Minibinder against a Streptococcus Immunity 22 family protein: notes on each mutant

Target, Immunity 22 family protein from Streptococcus (possibly one domain of it): METENTVSIWVGNFASREELDTYIDLRYDDDGEIVSSKFYDAFQIDIDDIDEYLIEKEYLDSRFLNVYDHLIGASYADVVMDNLKKIEDDLAIPESNAIILLYNYKYCGQVKEQPNIKFIATVNYR
Starting binder, a 70-residue minibinder: SEERERLEFLLEILEDREAHSPEVYEELAREAEEAGDYGRSMEMLEEGRQRFEKRQAEKRAEIEAELAAL

Backbone model:
């Protein structure tokens, strides 16, 4: 649900940047209506709660890195890393070649994992 | 309009992120020095900074184009 000052974090494995983009990008149909993608369907995310300009995603050219290495390029990386470290003992965070960040969104869905992508946590970024 | 207000709010968010960015990278560099992995961490920091800056520039350009079209 839309929640200011929070960021929801996923890490995943994709064969290319294009596969990541196709997986998550929001598009508009011929009638001007926003169209969901596999990411939002898989995690049962209401796309009315999402602003496309508040999505951050990155594909690291098939390098498999820990989540903190991915977060270096994120907005508010210092605060997000600190807050993630406070709860990381309760998390199992796989190495990955991609990250997805949804700012001002708190993920409360029951689906935590798909074959190629895992929800890690929601933390404050401000 | 409501769309103009949304786009202007998003520009304020981008400006806030950009103003915060120097502090982020100074803090991460300090932590890498304390951990003794300064060389690798500095390479990762530079790559991360460049990716952040590229994303910010692309988003700003898209938002400004949408504003101009209103």
């Amino acid at each position: 649900m839309e929640t200011e000052n929070t960021v929801s974090i996923w890490v995943g494995n994709f064969a290319s940047r294009e596969e990541l983009d196709t997986y998550i990008d929001l598009r508009y149909d011929d009638d001007g209506e926003i169209v969901s993608s596999k990411f939002y369907d898989a995690f049962q995310i209401d796309i009315d709660d999402i602003d496309e300009y508040l999505i951050e995603k990155e594909y690291l050219d098939s390098r498999f890195l820990n989540v903190y290495d991915h977060l270096i390029g994120a907005s508010y990386a210092d605060v997000v890393m600190d807050n993630l470290k406070k709860i990381e003992d309760d998390l199992a965070i796989p190495e990955s070649n991609a990250i997805i960040l949804l700012y001002n969104y708190k993920y409360c869905g029951q689906v935590k994992e798909q074959p190629n992508i895992k929800f890690i946590a929601t933390v404050n970024y401000r | 309009s409501e769309e103009r207000e949304r786009l202007e709010f998003l520009l304020e968010i981008l400006e806030d992120r950009e103003a915060h960015s120097p502090e982020v990278y100074e803090e991460l560099a300090r932590e890498a020095e304390e951990a003794g992995d300064y060389g690798r961490s500095m390479e990762m920091l530079e790559e991360g900074r460049q990716r952040f800056e590229k994303r910010q520039a692309e988003k700003r350009a898209e938002i400004e184009a949408e504003l101009a079209a209103l």

The binder lays two helices across a mixed surface of the target. One side of this site is acidic, with D51, E52, E56, E58, D78 and D82. Aromatic residues Y53, Y76, Y103 and Y125 add flat, greasy patches, and the stretch from I72 to S75 offers small side chains and exposed backbone. R63 and R126 are the site's basic residues.

In the starting model, binder helix 1 reaches the target through residues such as R6, L10, I13, D16, R17 and H20. Helix 2 contributes M44, E47, R51, R55, K59 and E66, among others. R55 forms salt bridges with the target's E56 and E58, and E47 pairs with R63.

Every structure and every outcome below is computed, not measured in a laboratory. Each mutant is compared with the parent sequence, meaning the best design so far, and its substitutions carry forward only if it becomes the new parent.

The first mutant carries E27R, on helix 1. Predicted affinity increases, and R27 enters the parent sequence. The original glutamate makes no steady contact with the target. The arginine packs against D78 and forms a salt bridge with D82. Swapping a negative charge for a positive one beside two aspartates probably explains the gain.

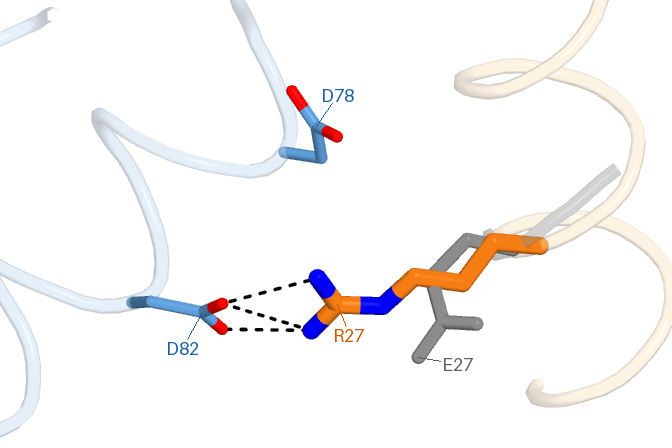
E27R in close-up, with the old side chain in gray, the new one in orange and the target's D78 and D82 in blue. The close-ups each come from a single predicted structure, whose polar contacts are dashed; the text goes by what most predictions agree on, which may be fewer bonds.

The next mutant combines I13F, S21Y and V24A, all on helix 1. It is predicted to boost binding, and all three substitutions join the parent sequence. I13 packs only on the target's L54, whereas F13 also reaches Y76, Y103 and Y125. S21 has no steady contact; Y21 hydrogen-bonds to the backbone of I72 and packs on G73, A74 and S75. Binder residue Y25 gives up its own contacts with I72, while A24 still packs on D78. The larger aromatic surface likely helps, but the three changes are not separated.

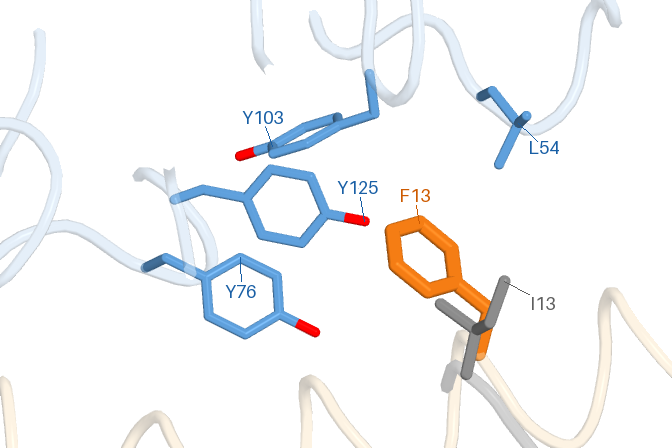
I13F in close-up, with the target's L54, Y76, Y103 and Y125.

Another mutant brings together F13A and Y21W on helix 1 and E62K on helix 2. Predicted binding is greatly reduced, so the parent sequence stays. A13 keeps only a faint touch on Y76 where F13 packs on four target residues. W21 loses the hydrogen bond to I72 and makes only weak contacts along I72 to A77. K62 still packs on Y53, as E62 does. The binder's R40 gains a salt bridge with D69, but D16 loses its own with R126. The lost aromatic packing at position 13 is a likely contributor, though the substitutions are tested only together.

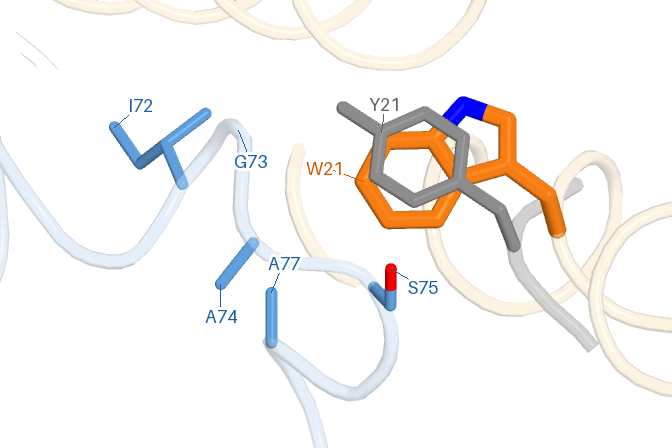
Y21W in close-up, with the target's I72, G73, A74, S75 and A77.

Q56W, on helix 2, is a single substitution. It strongly diminishes predicted binding, and the parent sequence is kept. Q56 grazes the target's S75, and W56 has no steady contact at all. Elsewhere, R17 gains a hydrogen bond to S75, but H20 loses its hydrogen bond to D78, and Y21 loses both its hydrogen bond to I72 and its packing on G73. The tryptophan's bulk may disturb the neighboring fit, since it adds nothing on the target itself.

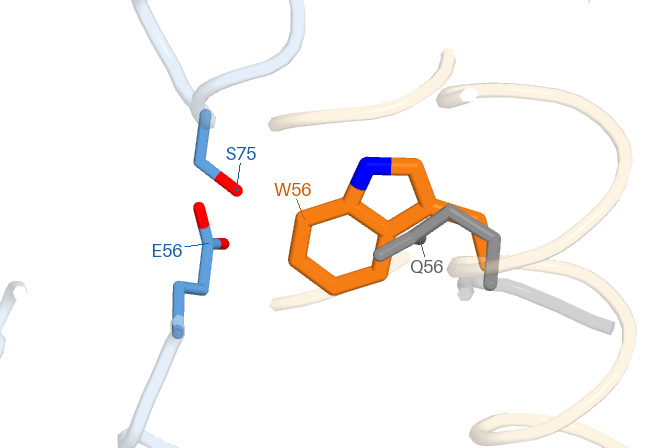
Q56W in close-up, with the target's E56 and S75.

L28W on helix 1 is then tried with E47D and G48A on helix 2. Predicted affinity decreases sharply, and none of the three is carried forward. W28 actually touches more of the target than L28 does, adding I72 and A77 to M81, and A48 packs on I72. Against that, D47 loses the salt bridge between E47 and R63, and Y21 no longer packs on A74 or S75. Aspartate's shorter side chain may be why the charge pair fails, but the share of each substitution is unknown.

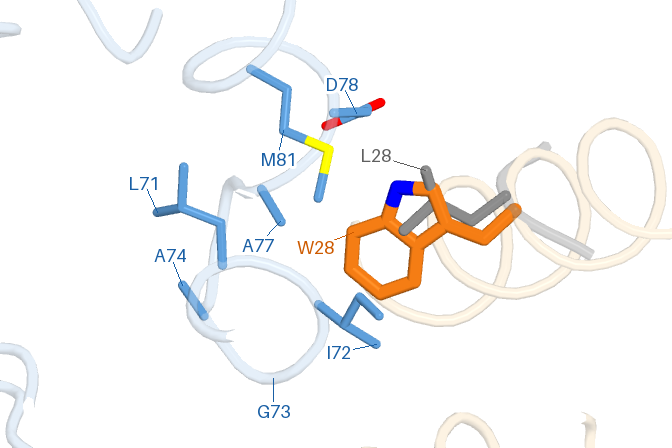
L28W in close-up, with the target's L71, I72, G73, A74, A77, D78 and M81.

The following mutant joins H20N and A24V on helix 1 with E62K on helix 2. Predicted binding is reduced, and the parent sequence remains. H20 packs on Y76 and hydrogen-bonds to D78; N20 has no steady contact. V24 packs on D78 just as A24 does, and K62 keeps its contact with Y53. Y21 also loses its packing on G73 and A74. The contacts point toward position 20, but this combination cannot confirm it.

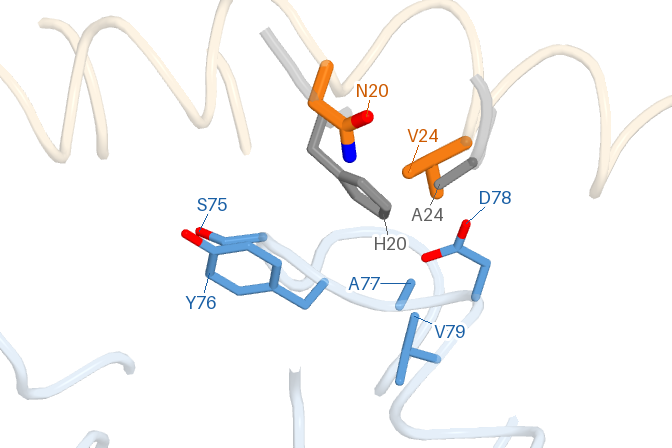
H20N and A24V in close-up, with the target's S75, Y76, A77, D78 and V79.

L10V, Y21F and L28I, all on helix 1, make up the next mutant. It is predicted to diminish binding, and the parent sequence is retained. V10 packs on Y53 but loses D51 and L54, as might be expected of a smaller side chain. F21 still packs on G73 and A74, but without a hydroxyl it can no longer hydrogen-bond to the backbone of I72. I28 keeps the contact with M81. New packing by R6, L7 and R17 does not offset the loss, and the three substitutions remain entangled.

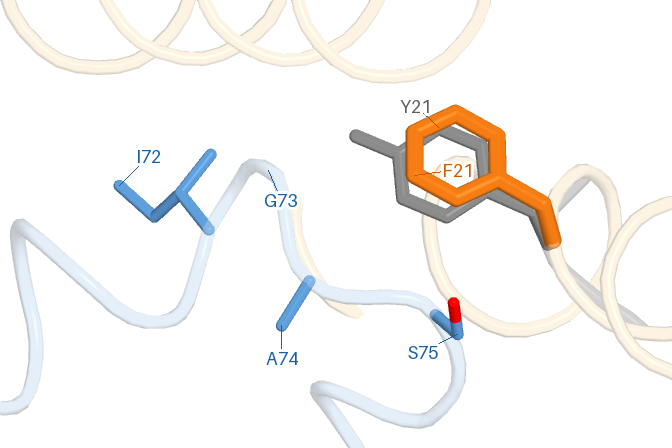
Y21F in close-up, with the target's I72, G73, A74 and S75.

R55I changes a single residue on helix 2. The drop in predicted affinity is large, and R55 stays in the parent sequence. The arginine forms salt bridges with E56 and E58, packs on E56 and hydrogen-bonds to the backbone of G73. I55 has no steady contact with the target, and Y21 loses much of its hold as well. An uncharged, greasy side chain cannot pair with two glutamates, which is the likely reason for the fall.

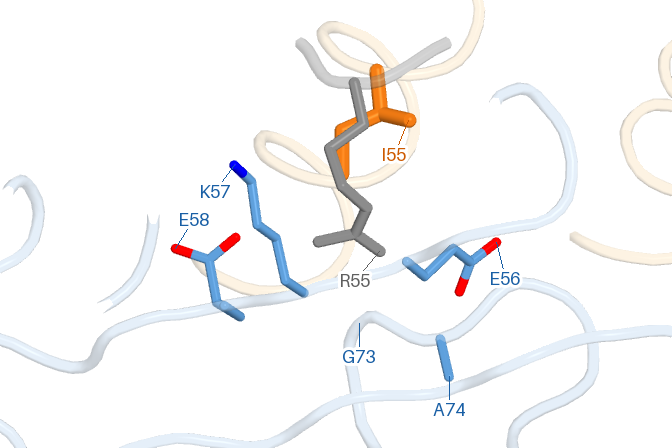
R55I in close-up, with the target's E56, K57, E58, G73 and A74.

H20N now appears alone on helix 1. Predicted binding is much weaker, and the histidine is kept. N20 only grazes Y76 and loses the hydrogen bond to D78. R27 picks up a salt bridge with D78, yet Y21 stops packing on G73, A74 and S75. Asparagine is smaller and has no aromatic ring to set against Y76, so the poorer fit is a reasonable inference.

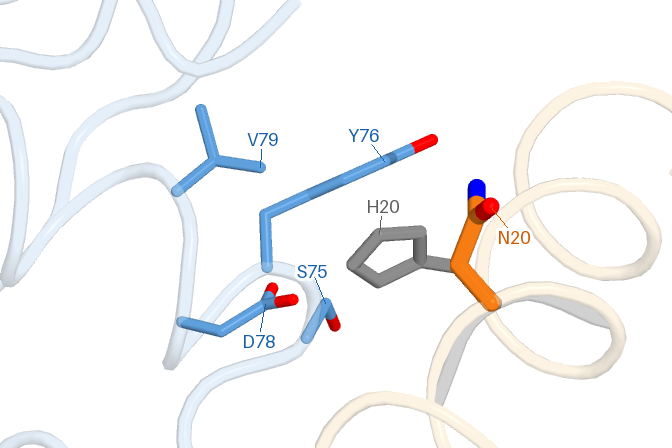
H20N in close-up, with the target's S75, Y76, D78 and V79.

R6Q is a single substitution near the start of helix 1. Predicted affinity decreases, and R6 remains in the parent sequence. The arginine forms a salt bridge with D51, while Q6 keeps a hydrogen bond to the same aspartate. The positive charge is gone, but with a polar contact still in place, the contacts alone do not settle why the mutant does worse.

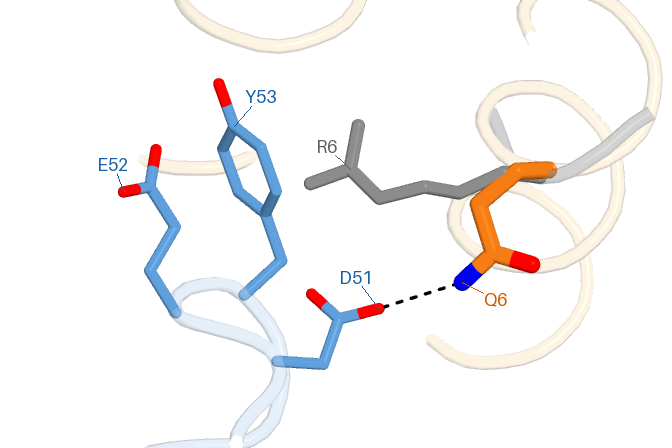
R6Q in close-up, with the target's D51, E52 and Y53.

F13A and D16S on helix 1 are next combined with E47Q on helix 2. Predicted binding is severely reduced, and the parent sequence stands. The model finds no dependable placement for this binder, so its new contacts cannot be read. In the parent, F13 packs among L54, Y76, Y103 and Y125, D16 bonds to Y76 and R126, and E47 pairs with R63. The set removes one large aromatic and two negative charges, which may together loosen the interface.

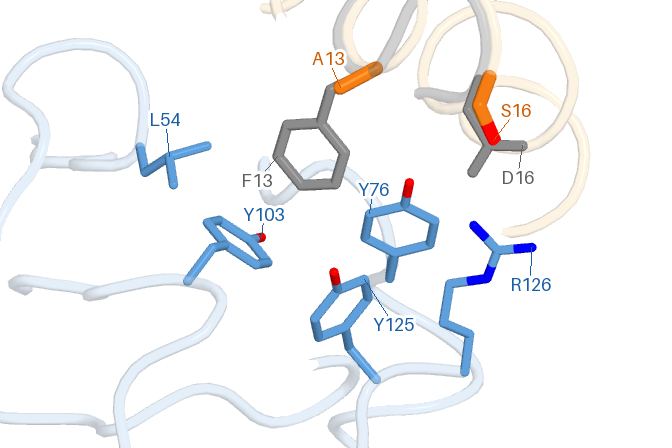
F13A and D16S, with the mutant laid onto the parent's pose, and the target's L54, Y76, Y103, Y125 and R126.

Another helix 1 combination is F13I, Y21G and R27E. It is predicted to bind far less well, and nothing is carried forward. Again the modelled pose is too uncertain to compare contacts. The parent relies on F13 for aromatic packing, on Y21 for its hold on I72 to S75, and on R27 for its charge pair with D82. Glycine has no side chain to replace Y21, and E27 would face aspartates, so several losses may add up.

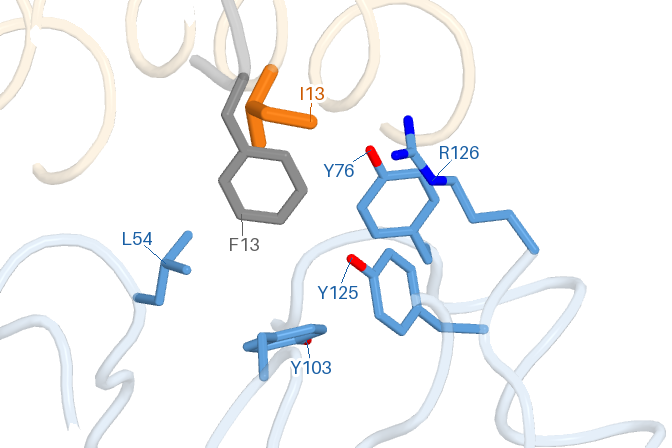
F13I in close-up, with the target's L54, Y76, Y103, Y125 and R126.

F13M on helix 1 comes with R55Q and E62M on helix 2. The predicted loss of affinity is large, and the parent sequence is unchanged. The binder shifts on the target. M13 still packs on L54, Y76 and Y103, and gains S75, but loses Y125. Q55 has no steady contact, while M62 still packs on Y53. F9 gains packing on Y76, Y125 and R126, and D16 loses both of its polar contacts. Losing the charge at position 55 probably matters, though the shifted pose blurs the comparison.

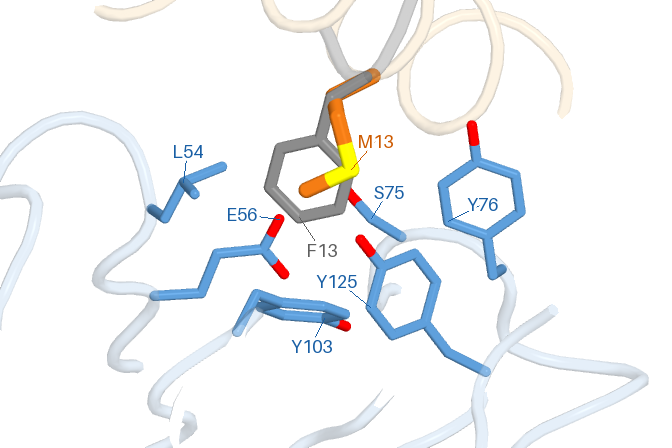
F13M, with the old binder laid onto the new pose, and the target's L54, E56, S75, Y76, Y103 and Y125.

F9R, R17Q and L28M, all on helix 1, form the next mutant. Predicted affinity increases, and all three substitutions enter the parent sequence. F9 grazes N104, and R9 has no steady contact. Q17 keeps the packing of R17 on S75 and Y76 and adds hydrogen bonds to E56 and S75. M28 reaches I72 and A77 as well as M81. Binder residue E62 now lies near the like-charged E52. The extra contacts at positions 17 and 28 plausibly help, but the individual effects are not isolated.

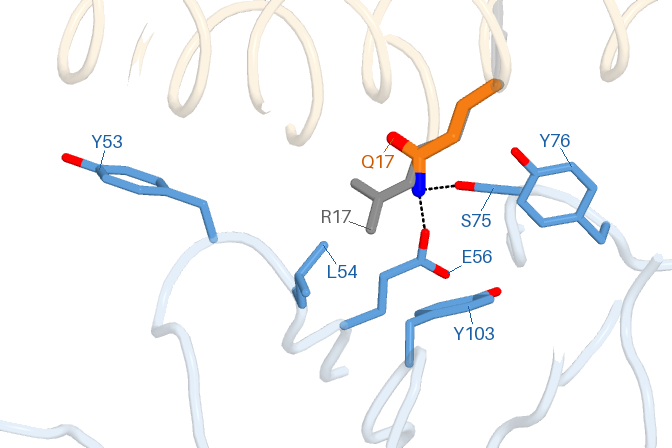
R17Q in close-up, with the target's Y53, L54, E56, S75, Y76 and Y103.

The next mutant pairs F13I and R27E on helix 1 with E62Q on helix 2. Predicted binding is reduced, and the parent sequence is kept. I13 packs on L54 alone, losing all three tyrosines. E27 only grazes D78 and gives up the salt bridge with D82. Q62 still packs on Y53 and removes the like charge near E52. Q17 also loses its hydrogen bonds to E56 and S75. Smaller, non-aromatic packing at 13 and the wrong charge at 27 are both plausible causes.

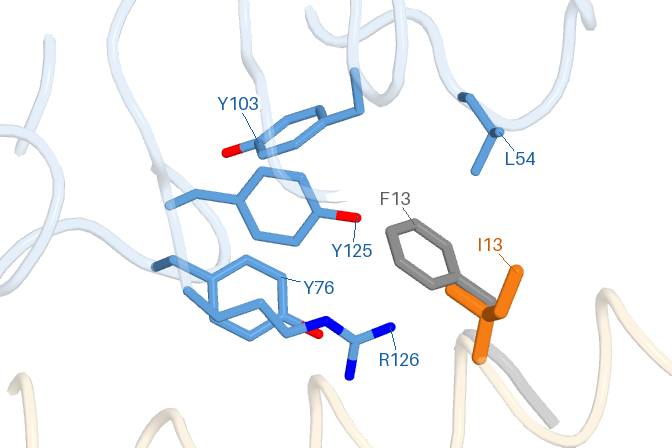
F13I in close-up, with the target's L54, Y76, Y103, Y125 and R126.

R6N returns to the start of helix 1 as a single substitution. Predicted binding is essentially unchanged, and the parent sequence is kept. N6 only grazes D51 where R6 forms a salt bridge, and F13 loses its packing on Y76. The contacts would suggest a loss, so they do not explain this result. The charge pair at position 6 may matter less than it appears to.

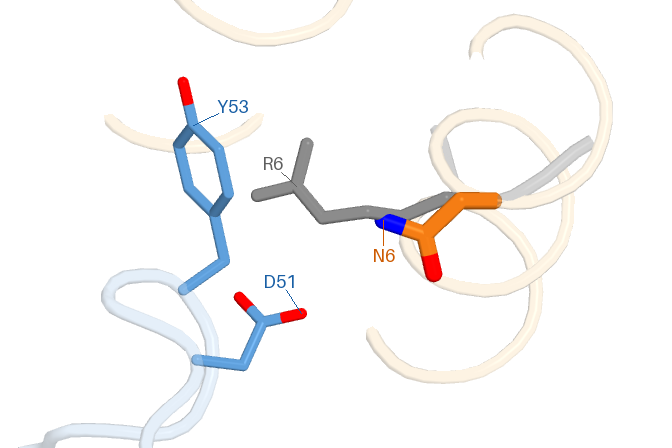
R6N in close-up, with the target's D51 and Y53.

Y21H is also tested alone, on helix 1. It is predicted to weaken binding, and Y21 stays. The histidine loses the hydrogen bond to the backbone of I72 and the packing on G73, leaving only light contact with A74 and S75. Its smaller ring probably fills this patch less well.

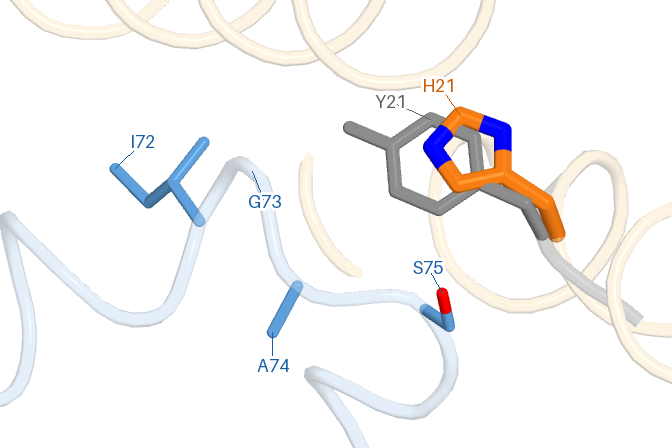
Y21H in close-up, with the target's I72, G73, A74 and S75.

D16V on helix 1 is combined with R55M and E66D on helix 2. Predicted affinity falls heavily, and the parent sequence is retained. V16 only grazes Y76 and loses the salt bridge with R126. M55 packs on E56 but has neither salt bridge, nor the hydrogen bond to G73. D66 keeps its hydrogen bond to Y53 without the packing. K59 gains a salt bridge with E56, but this does not rescue the design. Replacing charged residues with greasy ones beside charged partners likely hurts, though the blame cannot be divided.

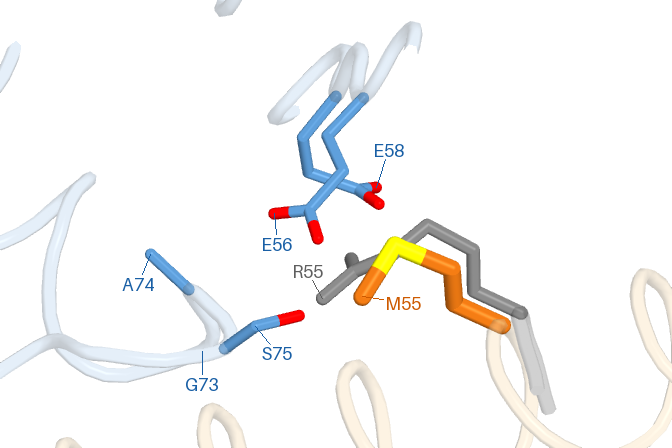
R55M in close-up, with the target's E56, E58, G73, A74 and S75.

The best design is therefore the parent sequence carrying F9R, I13F, R17Q, S21Y, V24A, E27R and L28M. Its predicted binding is far better than that of the starting binder, and its modelled interface is confident.

Final binder: SEERERLERLLEFLEDQEAHYPEAYERMAREAEEAGDYGRSMEMLEEGRQRFEKRQAEKRAEIEAELAAL

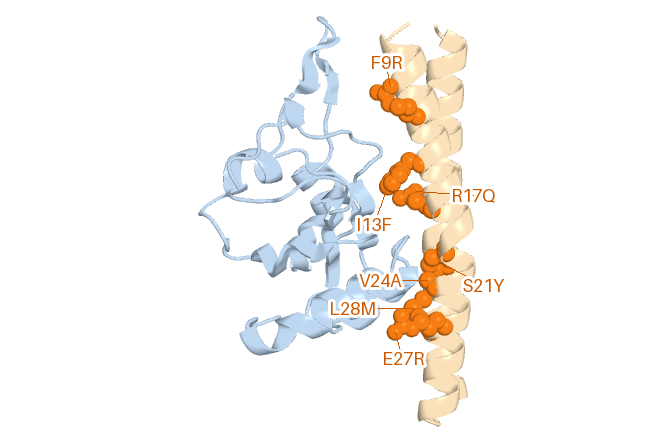
The whole final complex, with the target in pale blue, the binder in pale orange and the side chains that differ from the start as orange spheres.

For this target, the predictions favor a positive charge wherever the binder meets acidic residues. R55 is the clearest case: R55I alone is costly, and the glutamine and methionine versions also do badly, though in combinations. R27 suits D78 and D82, since E27R helps by itself. Position 6 is less certain, because R6Q is predicted to hurt while R6N makes no difference.

The predictions also favor aromatic side chains in two places on helix 1. Phenylalanine at 13 suits L54 and the surrounding tyrosines; alanine, isoleucine and methionine all appear in weaker mutants, but never alone. Tyrosine at 21 both packs on G73 to S75 and bonds to the backbone of I72, and histidine alone is a poorer substitute. H20 is best kept, as asparagine alone loses much of the predicted affinity.

Negative charge is favored near the target's basic residues, with D16 facing R126 and E47 facing R63, although neither position is tested alone. M28 and Q17 belong to an improved set, so their separate value remains open, as does that of A24. Changes at E62 appear only in weaker combinations, even though contact with Y53 persists, so their effect is unresolved. What to avoid is uncharged side chains at 55, acidic ones at 27, small ones at 13, and tryptophan at 56.